The target is a winged helix-turn-helix domain-containing protein from Xanthomonadaceae, possibly just one domain of it. Its binding site spans helices, strands and loops, mixing positively charged arginines with small polar and hydrophobic side chains.

Target sequence: MTDAAQNDALLQALYRKPMTAMEIQSELGIARASARVHDLRSAGHVIHSTEIVVRNRQGKPCRVARYSAPSAQKLLIPQMPGRARYSHRPSRKEPSA

The starting design is an 87-residue minibinder: DEDDEEDDEEEEKKESKEEKKELMELMQDLIQDIIEAMKPIEEIRKKMKKSGDGDSGILKKQLYLAFDYIEDPMFEIQYIIYQLFNQ

Here is the predicted structure of the unmutated complex.
């Protein structure tokens, strides 16, 4: 699978749901999620990243990037690609579970 | 292939040598991505000093794009480190 094919697959998947780097790896077979997101942002797509904490099957907490391309961003304001981290970025404090 | 339809014989292959090699290669690629992303940040810093505030929106957008390409690979590297040391 080429990088361009991976970029397209990732973009289509992100339009459907937010995905962590782990989900992108397991569901799409894309190992370098951040590189594909960078290509998409460079092409002008708006993709947000947030830090979330997930637990793997071993119970280990891991910080991962969660990417989203919400359709609502097209309705609001097309501004900073992927950098809504100041006031509206989800907190780095994971859920209190 | 020939006898791999069994689930037992892949146990060592699936987790030990090949997985670590793939993780190390992925980490190397991510580190290189970060190194490349640092270059435009320095260029943006220079432009901010020269231009003052006339292009703050454009420079801000460029800075955020470059910074995202540092932060995202950093999260992925953290995950790889956890996998390498918590297998």

The binder's first helix meets target Arg32, while its second runs from target Arg41 past Ser34 to a patch around Met22, Cys62 and Val64. All structures and binding outcomes here are computational estimates, and none has been measured. Each variant is made from, and compared with, the best design so far, called the incumbent.

Binder Leu65 and Asp68 both lie against target Arg41, the aspartate forming salt bridges with it and with target Arg85. Could Leu65→Ile with Asp68→His cost the binder some of its grip?

Result: Yes, the predicted grip loosens, and the starting design stays. The variant cannot be placed reliably. Losing a negative charge beside arginines may matter, but so may the branching of isoleucine, which suits helices less well.

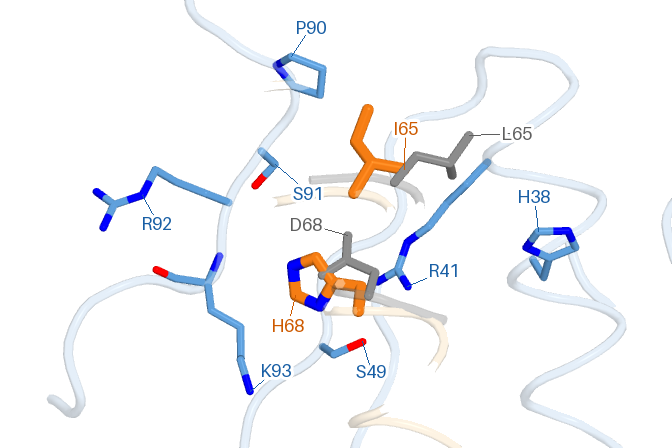
Leu65→Ile and Asp68→His near target His38 and Arg41, with old side chains gray, new ones orange and target residues blue. Throughout, dashed lines are the polar contacts of just the one model drawn; the text follows the consensus of the predictions, so the two can differ.

Binder Lys14 has no lasting contact with the target, while Tyr82 rests on target Cys62. Does a variant with Lys14→Gly and Tyr82→Leu retain, exceed or fall short of the incumbent's binding?

Result: It exceeds it in the prediction, and both edits carry forward. Gly14 makes no steady contact, and Leu82 still meets target Cys62. A compact hydrophobic side chain may fit better there, though this comparison cannot separate the edits.

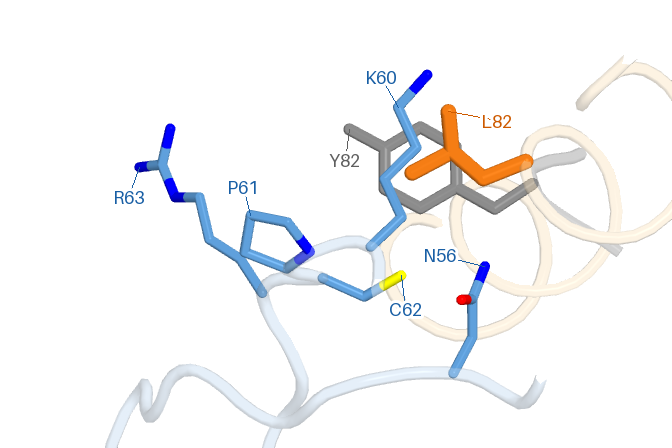
Tyr82→Leu beside target Asn56, Lys60 and Cys62.

Binder Tyr69 covers target Ser34, Ala35 and His38. Binder Asp72 touches target Ser34 and Tyr67 and pairs with Arg41. In what direction, if any, would Tyr69→Ile with Asp72→Val move binding?

Result: Sharply downward in the prediction, so both are dropped. No dependable bound arrangement emerges. Losing the broad aromatic surface, the salt bridge or both could be responsible.

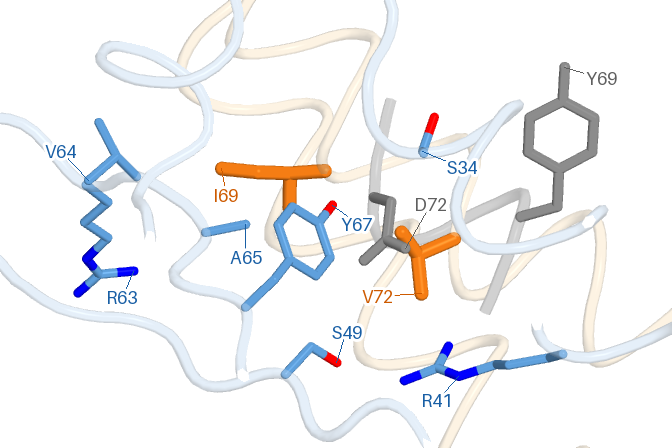
Tyr69→Ile and Asp72→Val with target Ser34, Arg41 and Tyr67.

Binder Tyr79 lies across target Met22, Asn56, Cys62 and Val64, while binder Gln83 grazes the target's Asn56–Gln58 stretch. Could Tyr79→Glu with Gln83→Val weaken the grip?

Result: Yes, the modelled grip loosens, and the incumbent stands. Glu79 reaches only target Met22 and Val64, and Val83 has no steady partner. A charged side chain probably covers this largely hydrophobic patch less well than a ring, although either edit may contribute.

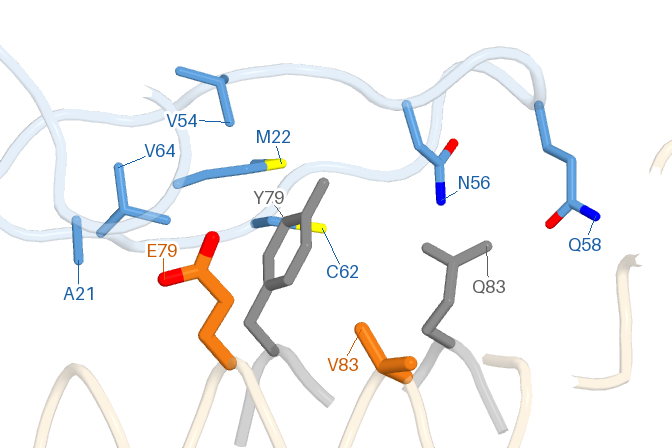
Tyr79→Glu and Gln83→Val near target Met22, Asn56, Cys62 and Val64.

Binder Glu76 touches target Ala21 and hydrogen-bonds to the backbone and side chain of Ser34. Binder Leu82 meets target Cys62. Does Glu76→Leu with Leu82→Gln retain, exceed or fall short of the incumbent's binding?

Result: Predicted binding falls far short, and neither edit is kept. The binder's position becomes uncertain. Leucine's side chain cannot accept hydrogen bonds, and glutamine makes a hydrophobic contact polar, so both are plausible causes.

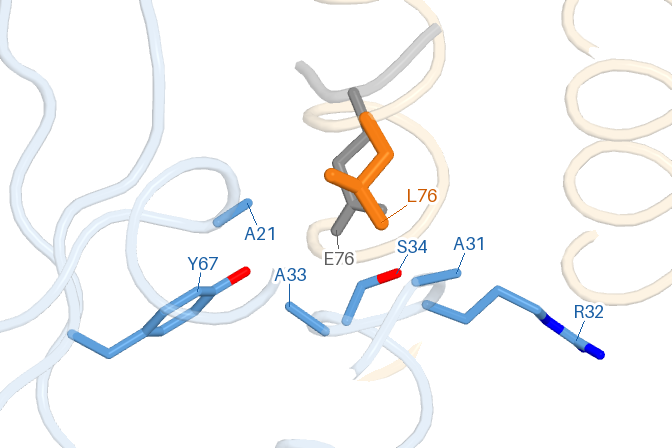
Glu76→Leu laid onto the earlier design's pose, near target Ala21 and Ser34.

Binder Leu30 only brushes target Arg32 and Ser34, the serine that binder Glu76 holds. Which way, if at all, would Leu30→Phe with Glu76→Lys move binding?

Result: Steeply downward, as computed, and the pair is discarded. There is no trustworthy complex to inspect. Lysine replaces a hydrogen-bond acceptor with a positive charge facing an arginine-rich surface, a likely penalty, though phenylalanine's share is unknown.

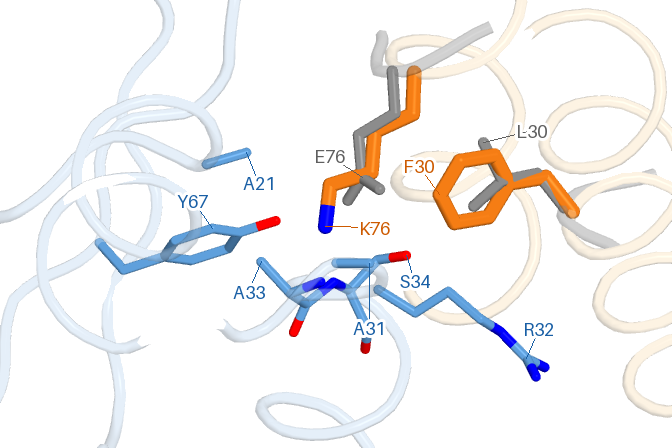
Leu30→Phe and Glu76→Lys overlaid on the earlier pose, with target Ala21, Arg32 and Ser34.

Binder Asp29 leans on target Arg32, and binder Glu76 on target Ala21 and Ser34. Could Asp29→Asn with Glu76→Lys cost some grip?

Result: Yes, the predicted grip loosens greatly, leaving the incumbent in place. Again the binder has no reliable position. The recurring lysine is a suspect, but asparagine also removes a negative charge beside target Arg32.

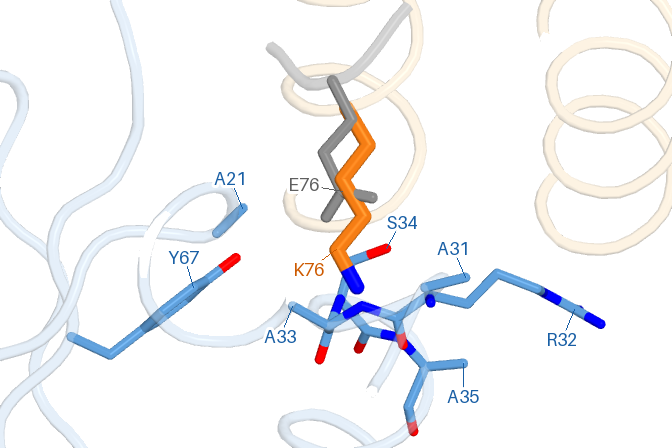
Glu76→Lys overlaid on the earlier pose, near target Arg32, Ala33 and Ser34.

Binder Leu82 sits against target Cys62. Does the reversal Leu82→Tyr, on its own, retain, exceed or fall short of the incumbent's binding?

Result: It falls far short in the prediction, so Leu82 stays. The variant yields no convincing complex. This isolates the position: with Gly14 present, leucine is strongly preferred, perhaps because the larger ring is harder to accommodate.

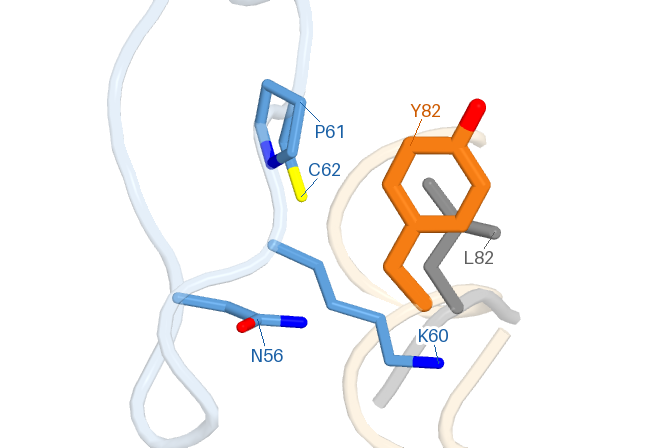
Leu82→Tyr beside target Lys60, Pro61 and Cys62.

Binder Leu65 contacts target Arg41 and Ser42, and binder Gln83 skims the target's Asn56–Gln58 stretch. In what direction, if any, would Leu65→Gln with Gln83→Ile move binding?

Result: Downward in the model, and both are set aside. Neither new residue holds a steady contact, the binder shifts, and its Tyr69 loses target Ser34. Leu65 may help seat the helix, but the shift cannot be assigned to one edit.

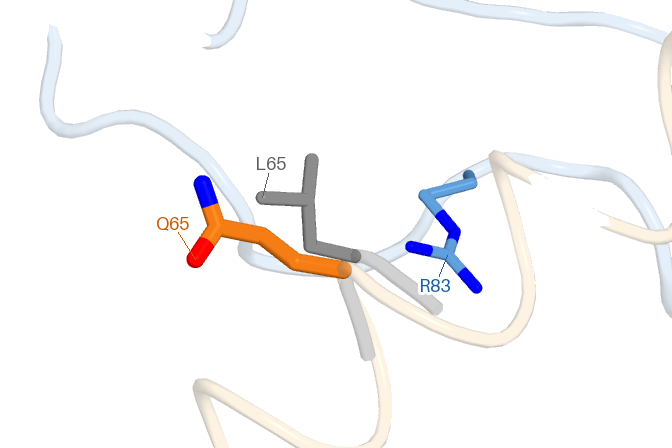
Leu65→Gln with target Arg83, the old binder laid onto the new pose.

Binder Asp72 nestles against target Ser34 and Tyr67 while forming a salt bridge with Arg41. Could Asp72→Tyr loosen the binder's hold?

Result: Yes, the predicted hold is far weaker, and Asp72 stays. No bound position can be assigned with confidence. Tyrosine probably both forfeits the charge pairing and crowds a space suited to a short side chain.

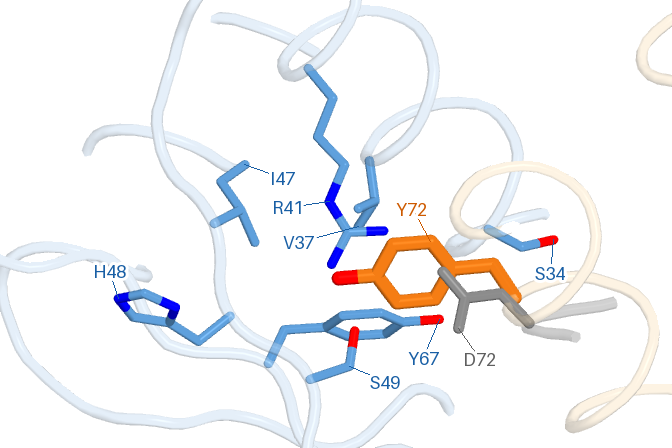
Asp72→Tyr overlaid on the earlier pose, among target Ser34, Arg41 and Tyr67.

Binder Leu65 touches target Arg41 and Ser42, and binder Glu76 hydrogen-bonds to target Ser34. Does Leu65→Glu with Glu76→Leu retain, exceed or fall short of the incumbent's binding?

Result: Computed binding falls far short, and the variant is dropped. Its contacts cannot be read reliably. An acid added near target Arg41 apparently cannot replace the one removed at Ser34, and may carry its own cost.

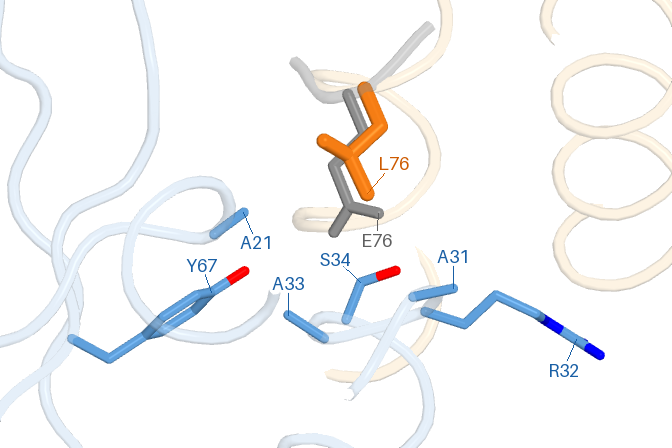
Glu76→Leu overlaid on the earlier pose, with target Ala21, Ser34 and Tyr67.

Binder Asp29 adjoins target Arg32, while binder Glu76 engages target Ala21 and Ser34. Which way, if at all, would Asp29→Arg with Glu76→His move binding?

Result: Far downward in the prediction, so the incumbent remains. The docking is unresolved. Repulsion between arginines is plausible, as is histidine's failure to reproduce glutamate's hydrogen bonds.

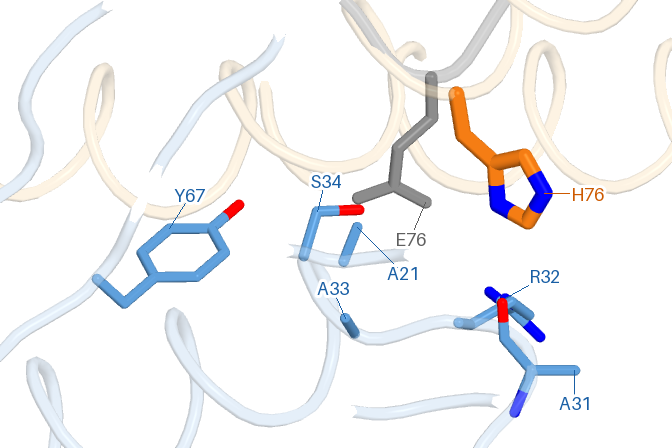
Glu76→His overlaid on the earlier pose, near target Ala21 and Ser34.

Binder Asp29 presses against target Arg32 without a modelled salt bridge. Could Asp29→Ile alone cost some grip?

Result: Yes, the predicted grip loosens greatly, and Asp29 is retained. The variant has no credible placement. Hydrophobic bulk seems a poor substitute here, perhaps because aspartate attracts the arginine even without pairing directly.

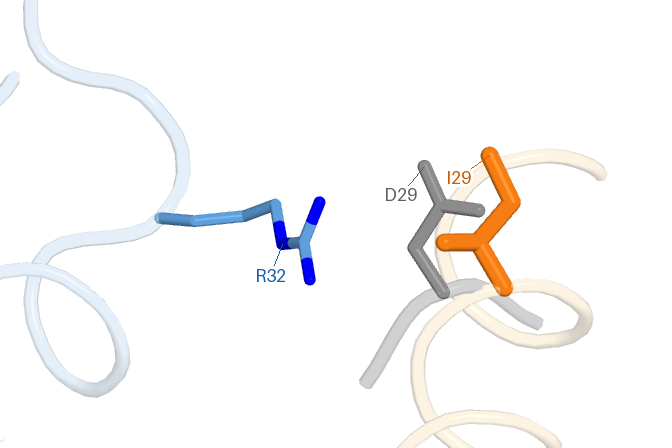
Asp29→Ile overlaid on the earlier pose, beside target Arg32.

Binder Asp68 forms a salt bridge with target Arg41, and binder Gln83 lightly touches target Asn56, Arg57 and Gln58. Does Asp68→Phe with Gln83→Arg retain, exceed or fall short of the incumbent's binding?

Result: It is predicted to fall far short, and neither edit survives. The bound geometry is uncertain. Both edits make the binder less negative near target arginines, which may reduce attraction.

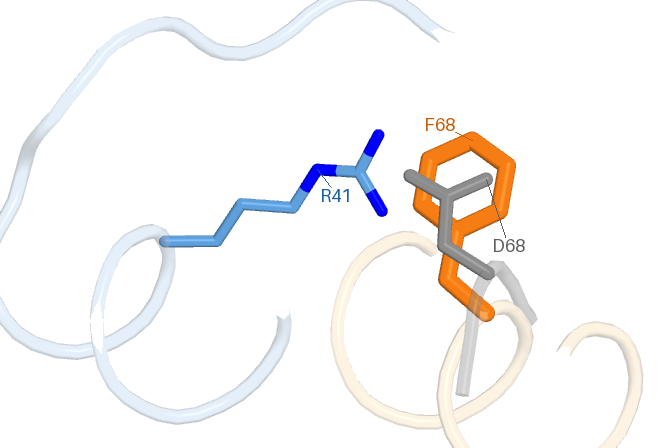
Asp68→Phe overlaid on the earlier pose, beside target Arg41.

Binder Phe75 lies on the target's strands at Glu51, Arg63, Val64 and Ala65, while binder Gln83 just reaches the target's Asn56–Gln58 stretch. In what direction, if any, would Phe75→Trp with Gln83→Trp move binding?

Result: Downward, as modelled, and the incumbent holds. Trp83 settles against target Asn56 and Arg57, but Trp75 loses target Val64 and binder Tyr69 loses target Ser34. The larger rings may gain contact at the edge while disturbing the central fit.

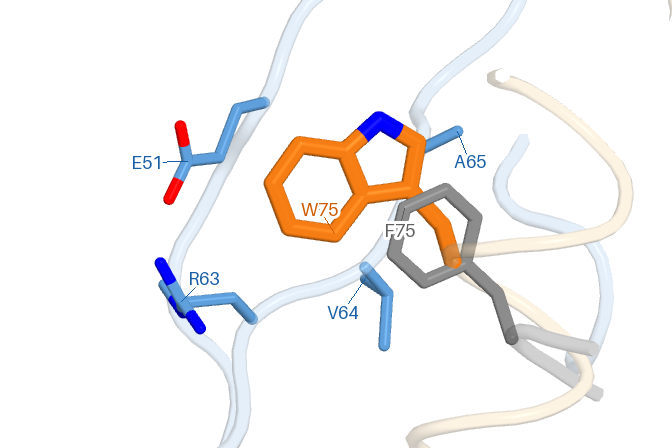
Phe75→Trp against target Glu51, Arg63, Val64 and Ala65.

Binder Glu11 and Glu25, both in the first helix, have no persistent target partners. Could Glu11→Leu with Glu25→Gln weaken the grip?

Result: No, the predicted grip tightens, and both edits join the incumbent. Neither new residue steadily touches the target, so contacts do not explain the gain. Less repulsion within this acid-rich helix is one possibility.

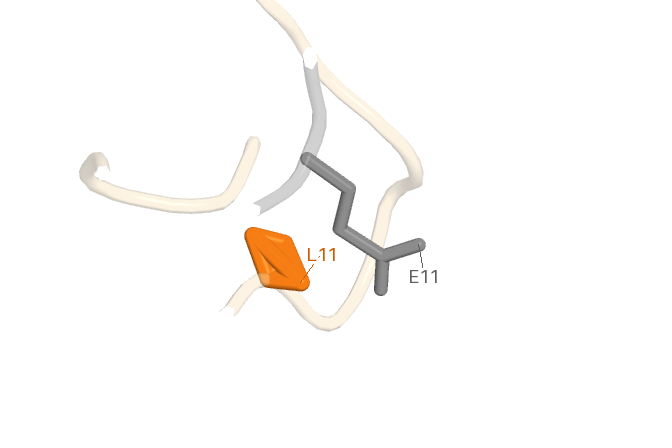
Glu11→Leu, the old binder laid onto the new pose, with no target residue close enough to draw.

Binder Pro73 sits within the second helix, touching target Ser34. Does Pro73→Ser retain, exceed or fall short of the incumbent's binding?

Result: It exceeds it in the prediction and becomes the incumbent. Ser73 hydrogen-bonds to target Ser34. Meanwhile, binder Leu65 loses a contact with target His38, binder Asp68 its salt bridge to target Arg41, and binder Glu76 its bond to the target's Ser34 side chain. The new bond, and perhaps a more regular helix without proline, seem to outweigh these losses.

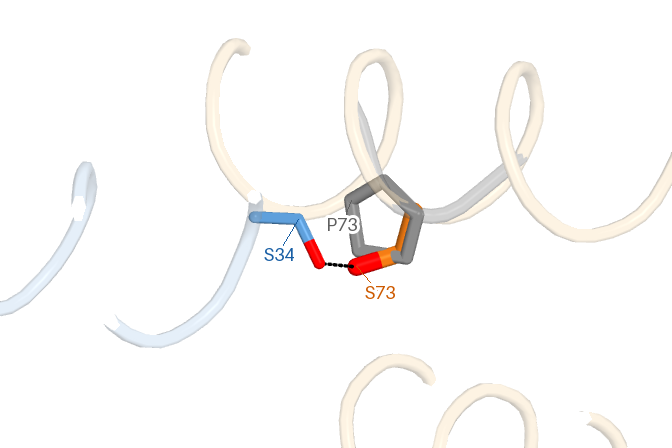
Pro73→Ser beside target Ser34.

Binder Glu22, in the first helix, has no stable target contact. Which way, if at all, would Glu22→Asn move binding?

Result: In neither direction. Predicted binding stays about the same, and the incumbent keeps Glu22. Asn22 also lacks a steady partner, which probably explains the indifference.

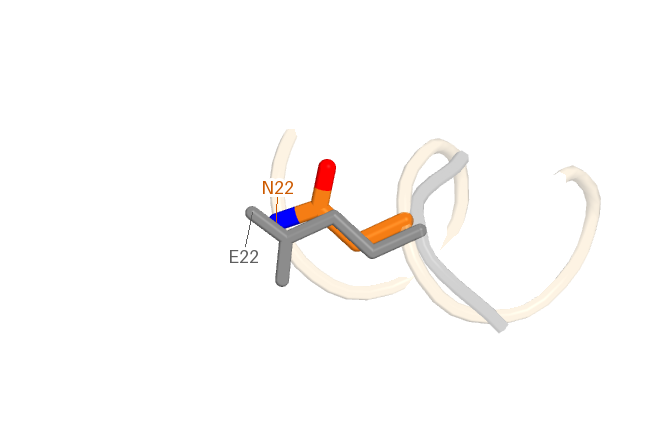
Glu22→Asn, with no target residue close enough to draw.

The best design overall carries Glu11→Leu, Lys14→Gly, Glu25→Gln, Pro73→Ser and Tyr82→Leu. Its interface is modelled with confidence, and its predicted binding is far better than the starting design's.

Final sequence: DEDDEEDDEELEKGESKEEKKELMQLMQDLIQDIIEAMKPIEEIRKKMKKSGDGDSGILKKQLYLAFDYIEDSMFEIQYIILQLFNQ

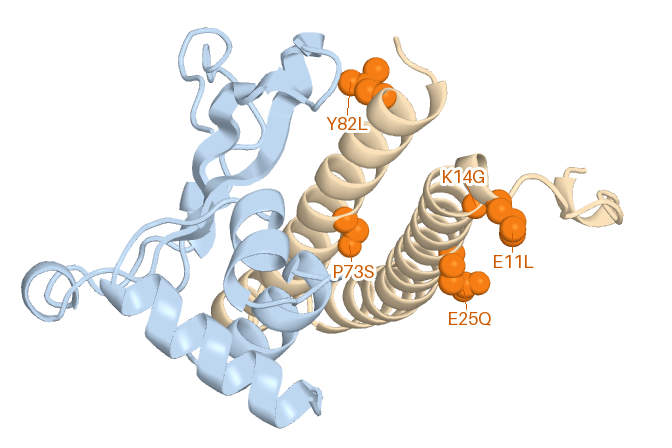
The whole final complex, with the target pale blue, the binder pale orange and side chains that differ from the start as orange spheres.

What, then, does this target want? The predictions favor a helix with polar side chains around target Ser34: a short acid at binder position 72 that pairs with target Arg41, serine at 73, and glutamate at 76 reaching the target's backbone. Every replacement of Glu76 fares far worse, though none comes alone. On the first helix, binder Leu26, Asp29 and Asp33 gather around target Arg32, with the direct evidence resting on Asp29.

Around this polar center, the predictions favor well-fitted hydrophobic and aromatic side chains: binder Leu65 on target Arg41, Tyr69 by target His38, Phe75 and Tyr79 over target Val64, and Leu82 on target Cys62. Of these, only position 82 is tested alone. The predictions disfavor replacing the interface acids with hydrophobic or positive residues, or putting tyrosine at 72 or 82. Less certainly, they argue against enlarging Phe75 or trading Tyr79 for an acid.